Reshaping a nanobody against a kinase-type association domain

A phenylalanine sits in one of this target's loops, with a tryptophan on one side and a valine on the other. The protein is annotated as containing a calcium/calmodulin-dependent protein kinase II association domain and comes from the Terrabacteria group of bacteria. The binder is a 112-residue nanobody, whose three variable loops are CDR1, CDR2 and CDR3. The structures and outcomes that follow are all computed, and none is measured.

The target sequence: MEGEAELWNFLERHLRSIYEGDWATYEATTHEELSLYEWFVTPHRLDGLPFHRFMVEKNWATRGRAYRLDLLEKRLQRYGDVAIFSYTLLLTVEEEAGLRHRAVNESRVAVRFPEGWKVVHVHKSPAG

The starting nanobody: EVQLVESGGGLVQAGGSLRLSCVASGITLSDYAHAWYRQPPGNERDWVATIFGDFTMYADSVKGRFTVSRDNAKNTLYLQMNSLEPEDTATYYCWDGRKQIWGQGTLVTVSS

Residues are numbered sequentially along each chain, not by an antibody scheme. Each mutant makes one substitution in the nanobody and is compared with the working design, the best one so far. At the outset, the prediction cannot place the nanobody on the target with confidence.

Does F55Y improve predicted binding? The nanobody's Phe55, in CDR2, has no contacts we can trust yet. The answer is no: binding comes out neither better nor worse. The placement stays uncertain with the added hydroxyl, so there is no chemistry to interpret, and Phe55 stays.

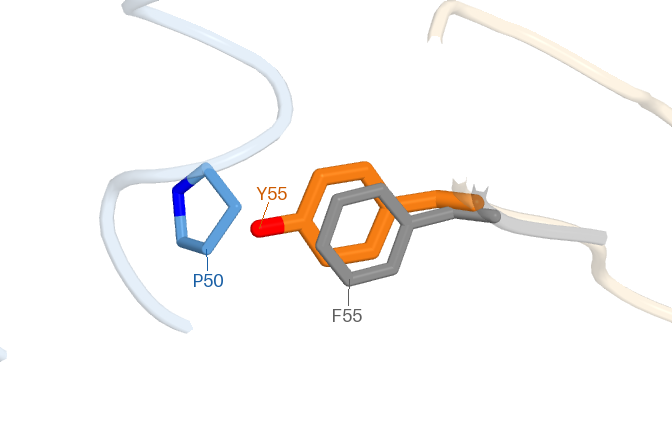
F55Y near the target's Pro50, with the old side chain in gray, the new one in orange and the target in blue. In every panel, a dashed line is a polar contact in that particular model; the discussion ignores those that don't recur across predictions.

Is S30N harmful or helpful to the modelled complex? Ser30, in CDR1, also has no dependable partner. The substitution is harmful. With the nanobody still not reliably placed, the contacts cannot say why, and the serine remains.

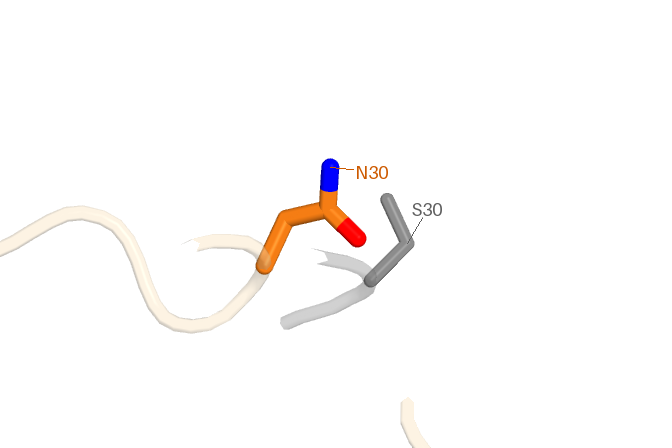
S30N, with no target residue close enough to draw.

Does K99Y lose predicted affinity? Lys99 is a positive charge in CDR3, its surroundings still unresolved. No, the mutant gains affinity. The nanobody now has a credible position, with Tyr99 just grazing the target's Glu95. So light a touch explains little, though shedding a positive charge near the target's Arg100 may help. K99Y enters the working design.

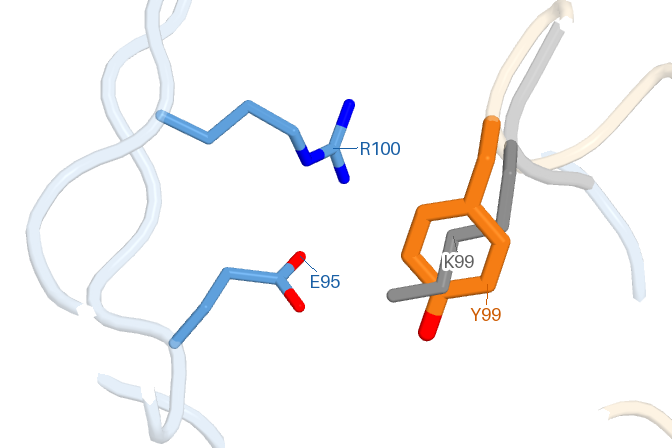
K99Y with the target's Glu95 and Arg100.

Is G97A an improvement? The backbone of Gly97, in CDR3, hydrogen-bonds to the target's Asn59. Yes, predicted binding improves. Ala97 trades that bond for contact with the target's Phe40. The nanobody's Arg98 now leans on the target's Asn59 and makes a backbone hydrogen bond to its Arg102, while the nanobody's Tyr32 leaves the target's Lys58. The methyl group probably fills a small gap beside the aromatic ring and may steady the loop. G97A is carried forward.

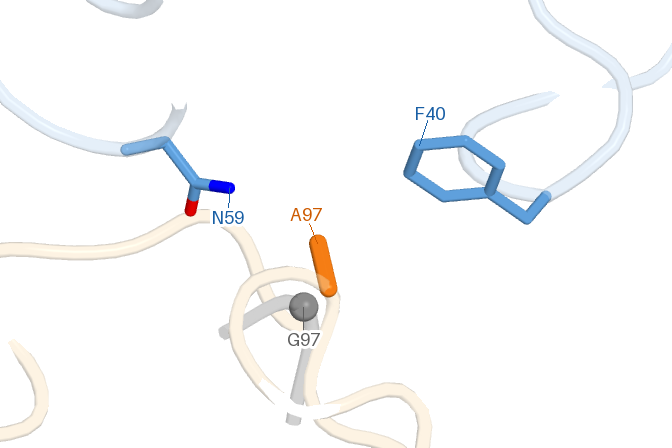
G97A with the target's Phe40 and Asn59.

Does the reversal Y99K harm or help the complex? The nanobody's Tyr99 now rests against the target's Arg100 and hydrogen-bonds to it through its own backbone. The prediction is harm. Lys99 puts a positive charge next to that arginine, and repulsion is the likely cost. Although the nanobody's Trp95 gains a hydrogen bond to the target's Phe40 backbone, CDR1 loses Asp31's salt bridge to the target's Arg63 and Ala33's backbone bond to its Asn59. Tyr99 stays.

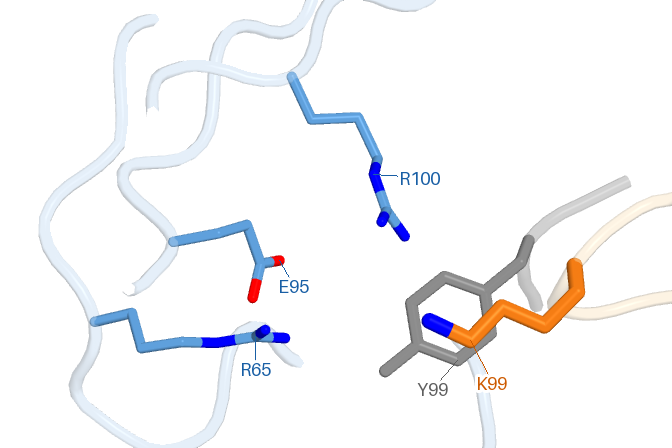
Y99K with the target's Arg65, Glu95 and Arg100.

Does A97F give up affinity? The nanobody's Ala97 sits against the target's Phe40. No, computed affinity is preserved. Phe97 reaches the target's Val41 as well, but the extra contact brings no clear gain, perhaps because fitting the ring costs about what it earns. The working design keeps alanine.

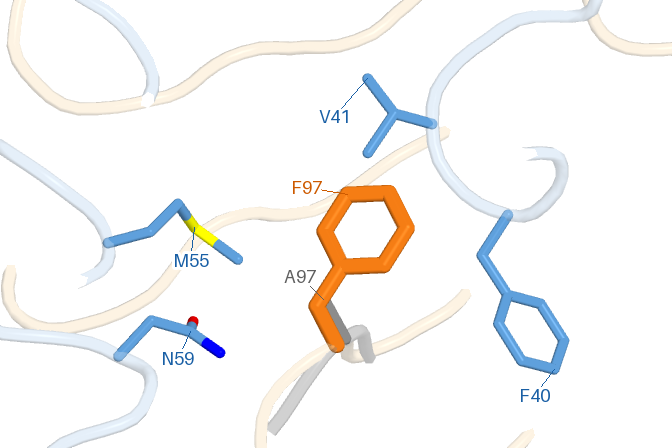
A97F with the target's Phe40, Val41, Met55 and Asn59.

Does Q100I make a better binder? Gln100, in CDR3, lies along the target's Arg102. No, predicted binding is about the same. Isoleucine lies against the same arginine, and the nanobody's Trp95 picks up the target's Val41. The glutamine's polar tip seems dispensable here, but replacing it offers no advantage, so it stays.

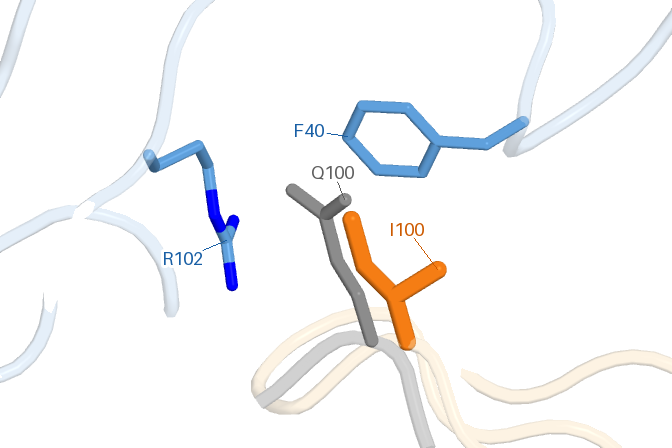
Q100I with the target's Phe40 and Arg102.

Is D31S harmful or helpful? Asp31, in CDR1, forms salt bridges with the target's Lys58 and Arg63 and nestles against the arginine. The substitution is predicted to be very harmful, and the nanobody can no longer be placed reliably. Serine is polar but short and uncharged, which suggests that the carboxylate helps anchor the complex. Asp31 is retained.

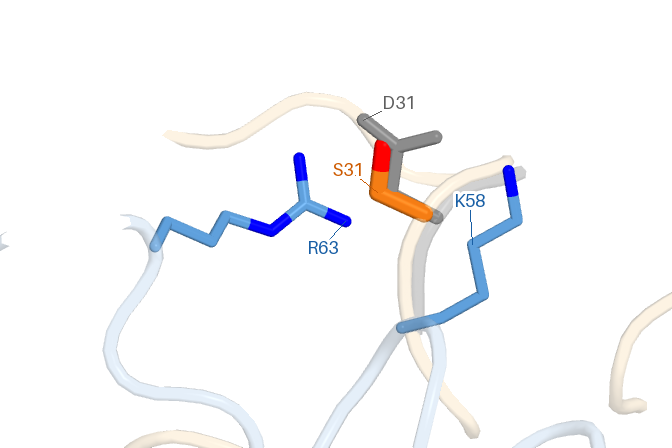
D31S with the target's Lys58 and Arg63.

Does W95L lose affinity? The nanobody's Trp95, at the base of CDR3, presses against the target's Phe40. No, the mutant is expected to gain it. Leu95 touches the same phenylalanine, so the contacts alone do not explain the difference. A smaller, more flexible hydrophobic side chain may simply fit more comfortably. W95L joins the working design.

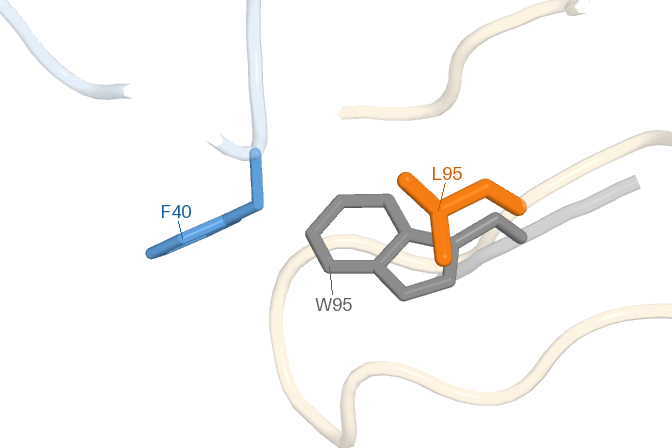
W95L with the target's Phe40.

Does S30P improve binding? The nanobody's Ser30 only brushes the target's Phe54. No, the prediction is neither better nor worse. Proline brushes the same ring just as lightly, as suits a position at the rim, where a stiffer backbone apparently matters little. Ser30 stays.

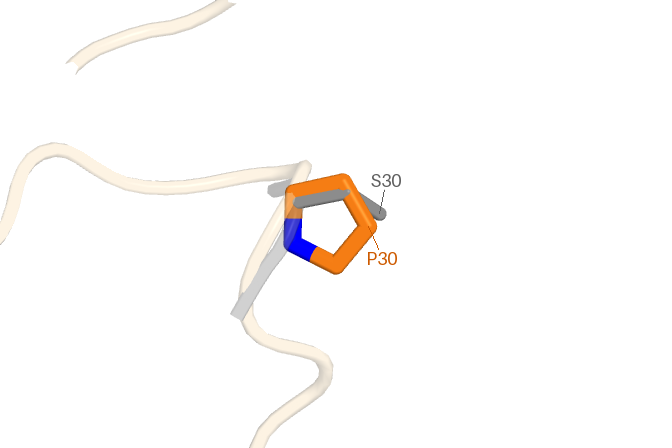
S30P, with no target residue near enough to be shown.

Is G53W harmful or helpful to the complex? Gly53, in CDR2, makes glancing contact with the target's Phe54. The modelled effect is severely harmful, leaving no trustworthy placement. Tryptophan may be too large to fit against the target's helix, or the loop may need a backbone shape that glycine adopts most easily. The glycine is kept.

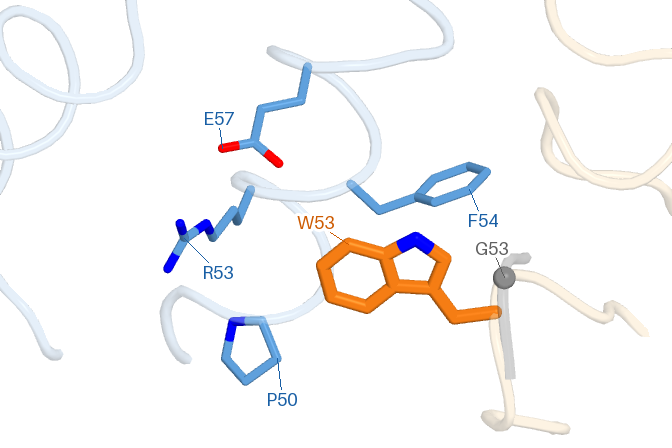
G53W with the target's Pro50, Arg53, Phe54 and Glu57.

Does A97W cost affinity? The nanobody's Ala97 still meets the target at Phe40. Yes, predicted affinity is lost. Trp97 spreads across the target's Glu38, Phe40, Val41, Met55 and Trp60, and the nanobody's Arg98 ends up near the like charge of the target's Arg100. Since phenylalanine is tolerated here, the larger indole probably exceeds the available room and nudges the loop. Ala97 stays.

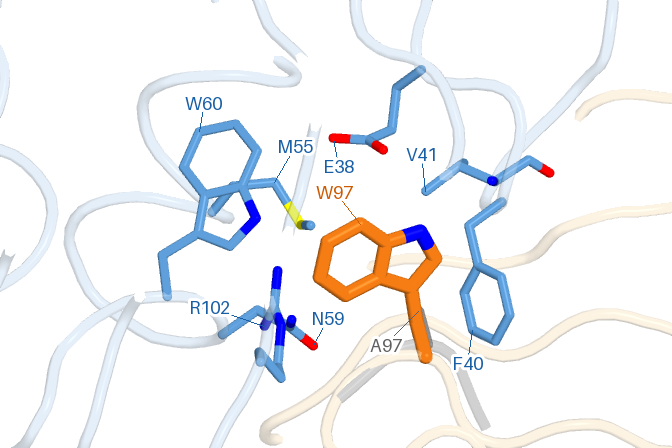
A97W with target residues including Glu38, Phe40, Val41, Met55 and Trp60.

Does R98E represent an improvement? Arg98, in CDR3, forms a salt bridge with the target's Glu95, leans on its Asn59 and hydrogen-bonds to the backbone of its Asn59 and Ala61. It also lies close to the target's positive Arg65 and Arg102, bonding to the latter through its own backbone. Yes, computed binding improves. Glu98 forms salt bridges with the target's Arg100 and Arg102 and a hydrogen bond to its Asn59. The nanobody's Asp31 gains a backbone-to-backbone bond with that asparagine, and its Tyr99 settles against the target's Glu95. Turning repulsion into attraction in an arginine-rich patch likely outweighs the bonds given up. R98E is carried forward.

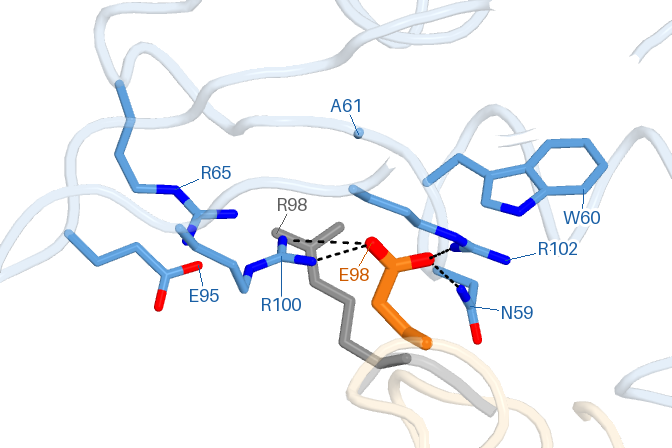
R98E with target residues including Asn59, Arg65, Glu95, Arg100 and Arg102.

Does D31K harm or help? The nanobody's Asp31 pairs with the target's Lys58 and Arg63 and shares a backbone bond with its Asn59. The substitution does major harm in the prediction. Lys31 keeps the backbone bond but loses the salt bridges and brings a positive charge close to Arg63. The nanobody's Tyr99 also slips off the target's Glu95. As with serine, the missing negative charge is the likely problem, and Asp31 remains.

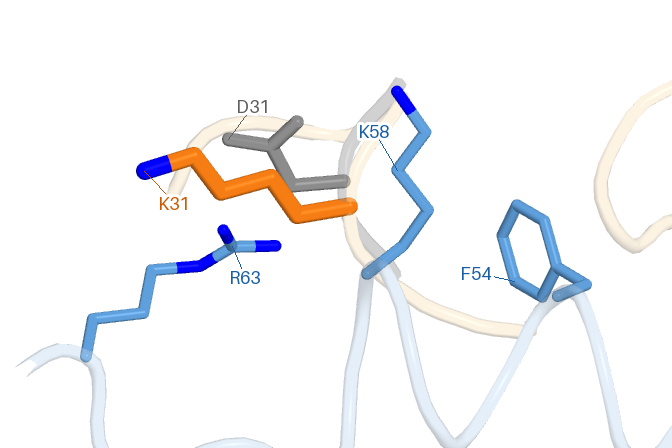
D31K with the target's Phe54, Lys58 and Arg63.

Does D31P lose affinity? It replaces the same aspartate, with its salt bridges and backbone bond. Yes, predicted affinity falls sharply, and the nanobody's position becomes uncertain. Proline has no charge to offer and also restricts the backbone, although the serine and lysine results suggest that losing the acid is enough. The working design is unchanged.

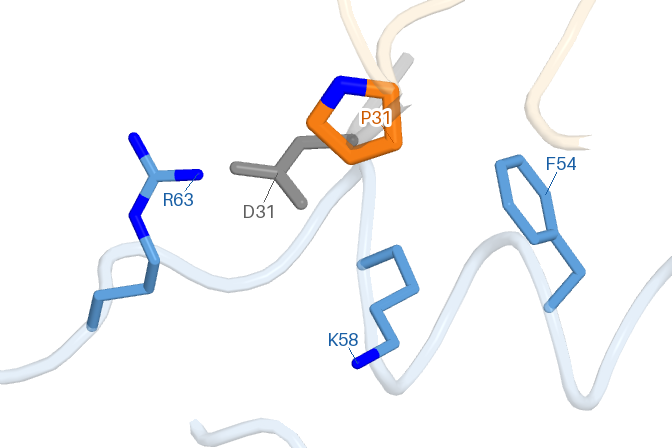
D31P with the target's Phe54, Lys58 and Arg63.

Is M57F an improvement in binding? Met57, in CDR2, rests on the target's Thr42 and Leu46. No, it is a large predicted regression. Phe57 additionally reaches the target's Val41 and Phe51, but the nanobody shifts. Its Asp31 and Tyr32 move against the target's Trp60, Tyr32 also meets Phe40, and Asp31 loses its hold on the target's Arg63 and Asn59. A rigid ring seems to pry the binder out of position where the flexible methionine fits. Met57 stays.

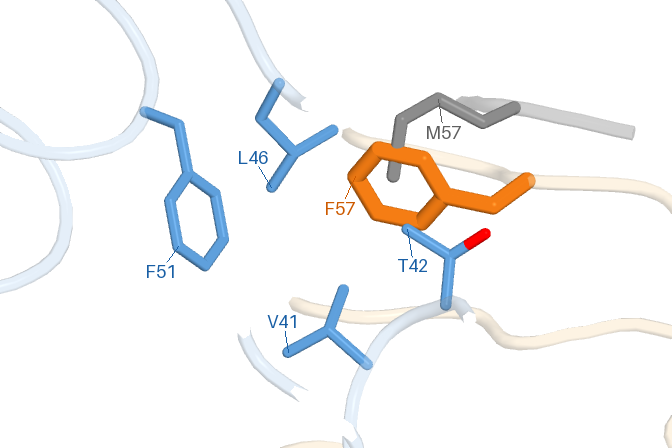
M57F with the target's Val41, Thr42, Leu46 and Phe51.

Is Y99R harmful or helpful? The nanobody's Tyr99 now hydrogen-bonds to the target's Glu95 and lies against both that residue and Arg100. The substitution is very harmful to the modelled complex. Arg99 forms no salt bridge with the glutamate and instead sits near the target's Arg100, probably repelled as lysine is. The nanobody's Asp31, Ala33 and Glu98 all lose their hydrogen bonds to the target's Asn59. Tyr99 is kept.

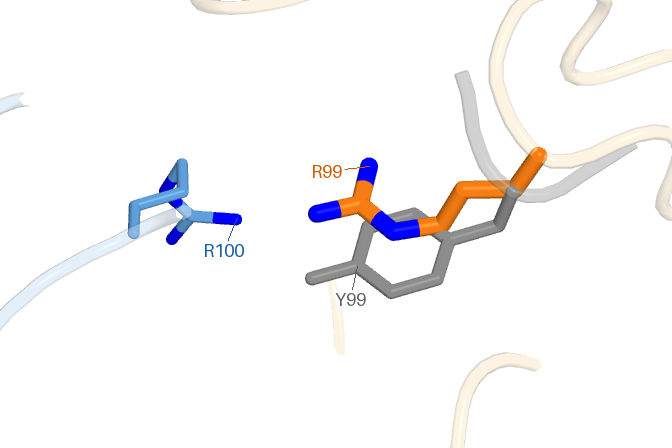
Y99R with the target's Arg100, the old binder laid onto the new pose.

Does A35W lose affinity? Ala35, at the end of CDR1, lies just within reach of the target's Val41. Yes, the expected loss is large. Trp35 presses on the target's Phe40 and Val41, while the nanobody's Tyr99 loses its seat against the target's Glu95. The indole probably acts as a wedge in a space suited to something small. The alanine stays.

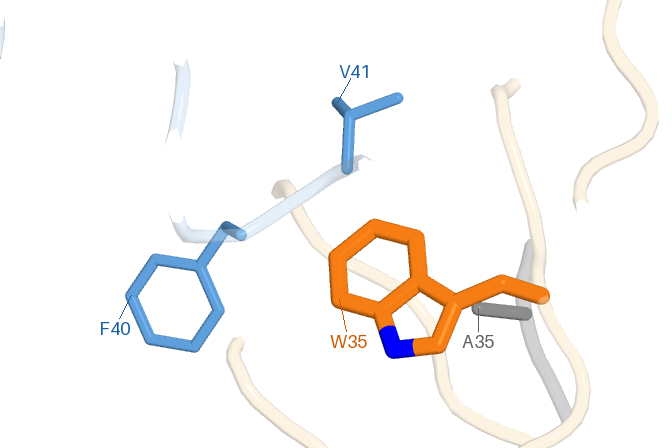
A35W with the target's Phe40 and Val41.

Does Y99L improve binding? The tyrosine it replaces lies against the target's Glu95 and Arg100, hydrogen-bonding to the former. No, the prediction is a regression. Leu99 only skims the target's Arg102, and the nanobody's Glu98 loses its salt bridge to the target's Arg100. Leucine is uncharged, so avoiding repulsion appears to be only part of tyrosine's value, with its flat ring and hydroxyl likely supplying the rest. Tyr99 remains.

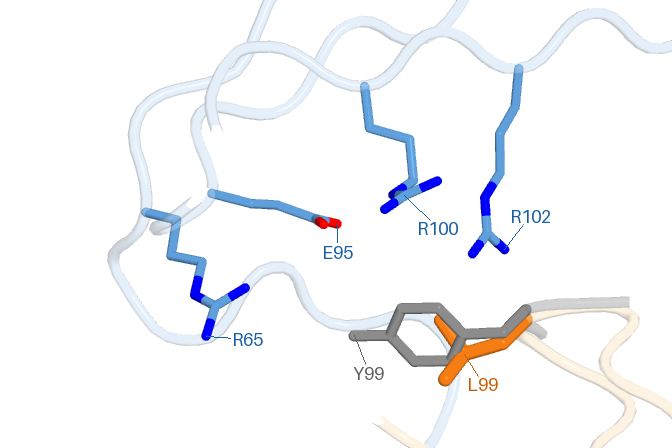
Y99L with the target's Arg65, Glu95, Arg100 and Arg102.

The best design overall carries W95L, G97A, R98E and K99Y, all in CDR3. It is predicted to bind far better than the starting nanobody, with a confidently modelled interface.

Its sequence: EVQLVESGGGLVQAGGSLRLSCVASGITLSDYAHAWYRQPPGNERDWVATIFGDFTMYADSVKGRFTVSRDNAKNTLYLQMNSLEPEDTATYYCLDAEYQIWGQGTLVTVSS

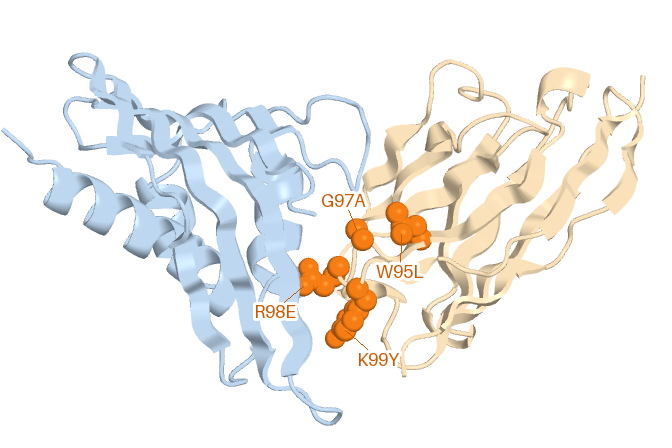
The whole final complex, with the target in pale blue, the binder in pale orange and the side chains that differ from the start as orange spheres.

The predictions favor a binder that answers this target's positive charges with acids. The nanobody's Asp31 pairs with the target's Lys58 and Arg63, and its Glu98 with the target's Arg100 and Arg102. Next door, Tyr99 suits the target's Glu95 and Arg100 better than lysine, arginine or leucine does. The target's Asn59 takes hydrogen bonds from both CDR1 and CDR3, and several weaker mutants disturb them.

Around the target's Phe40 and Val41, the predictions favor hydrophobic side chains of modest size: leucine at nanobody position 95 and alanine at 35 and 97, with phenylalanine tolerated at 97. The nanobody's Gln100 also ends up against Phe40. Its framework Trp47 and CDR2 Thr50 hydrogen-bond to the target's Val41 backbone, and its Phe52 meets the target's Phe51 and Phe54, though these positions go untested. Its Phe55 lies on the target's Pro50, and its flexible Met57 on Thr42 and Leu46.

What the predictions disfavor is losing the acid at nanobody position 31, placing positive charge at 31, 98 or 99, and forcing in bulk, whether tryptophan at 35, 53 or 97 or phenylalanine at 57. On this surface, matched charge and a comfortable fit appear to count for more than touching more of the target.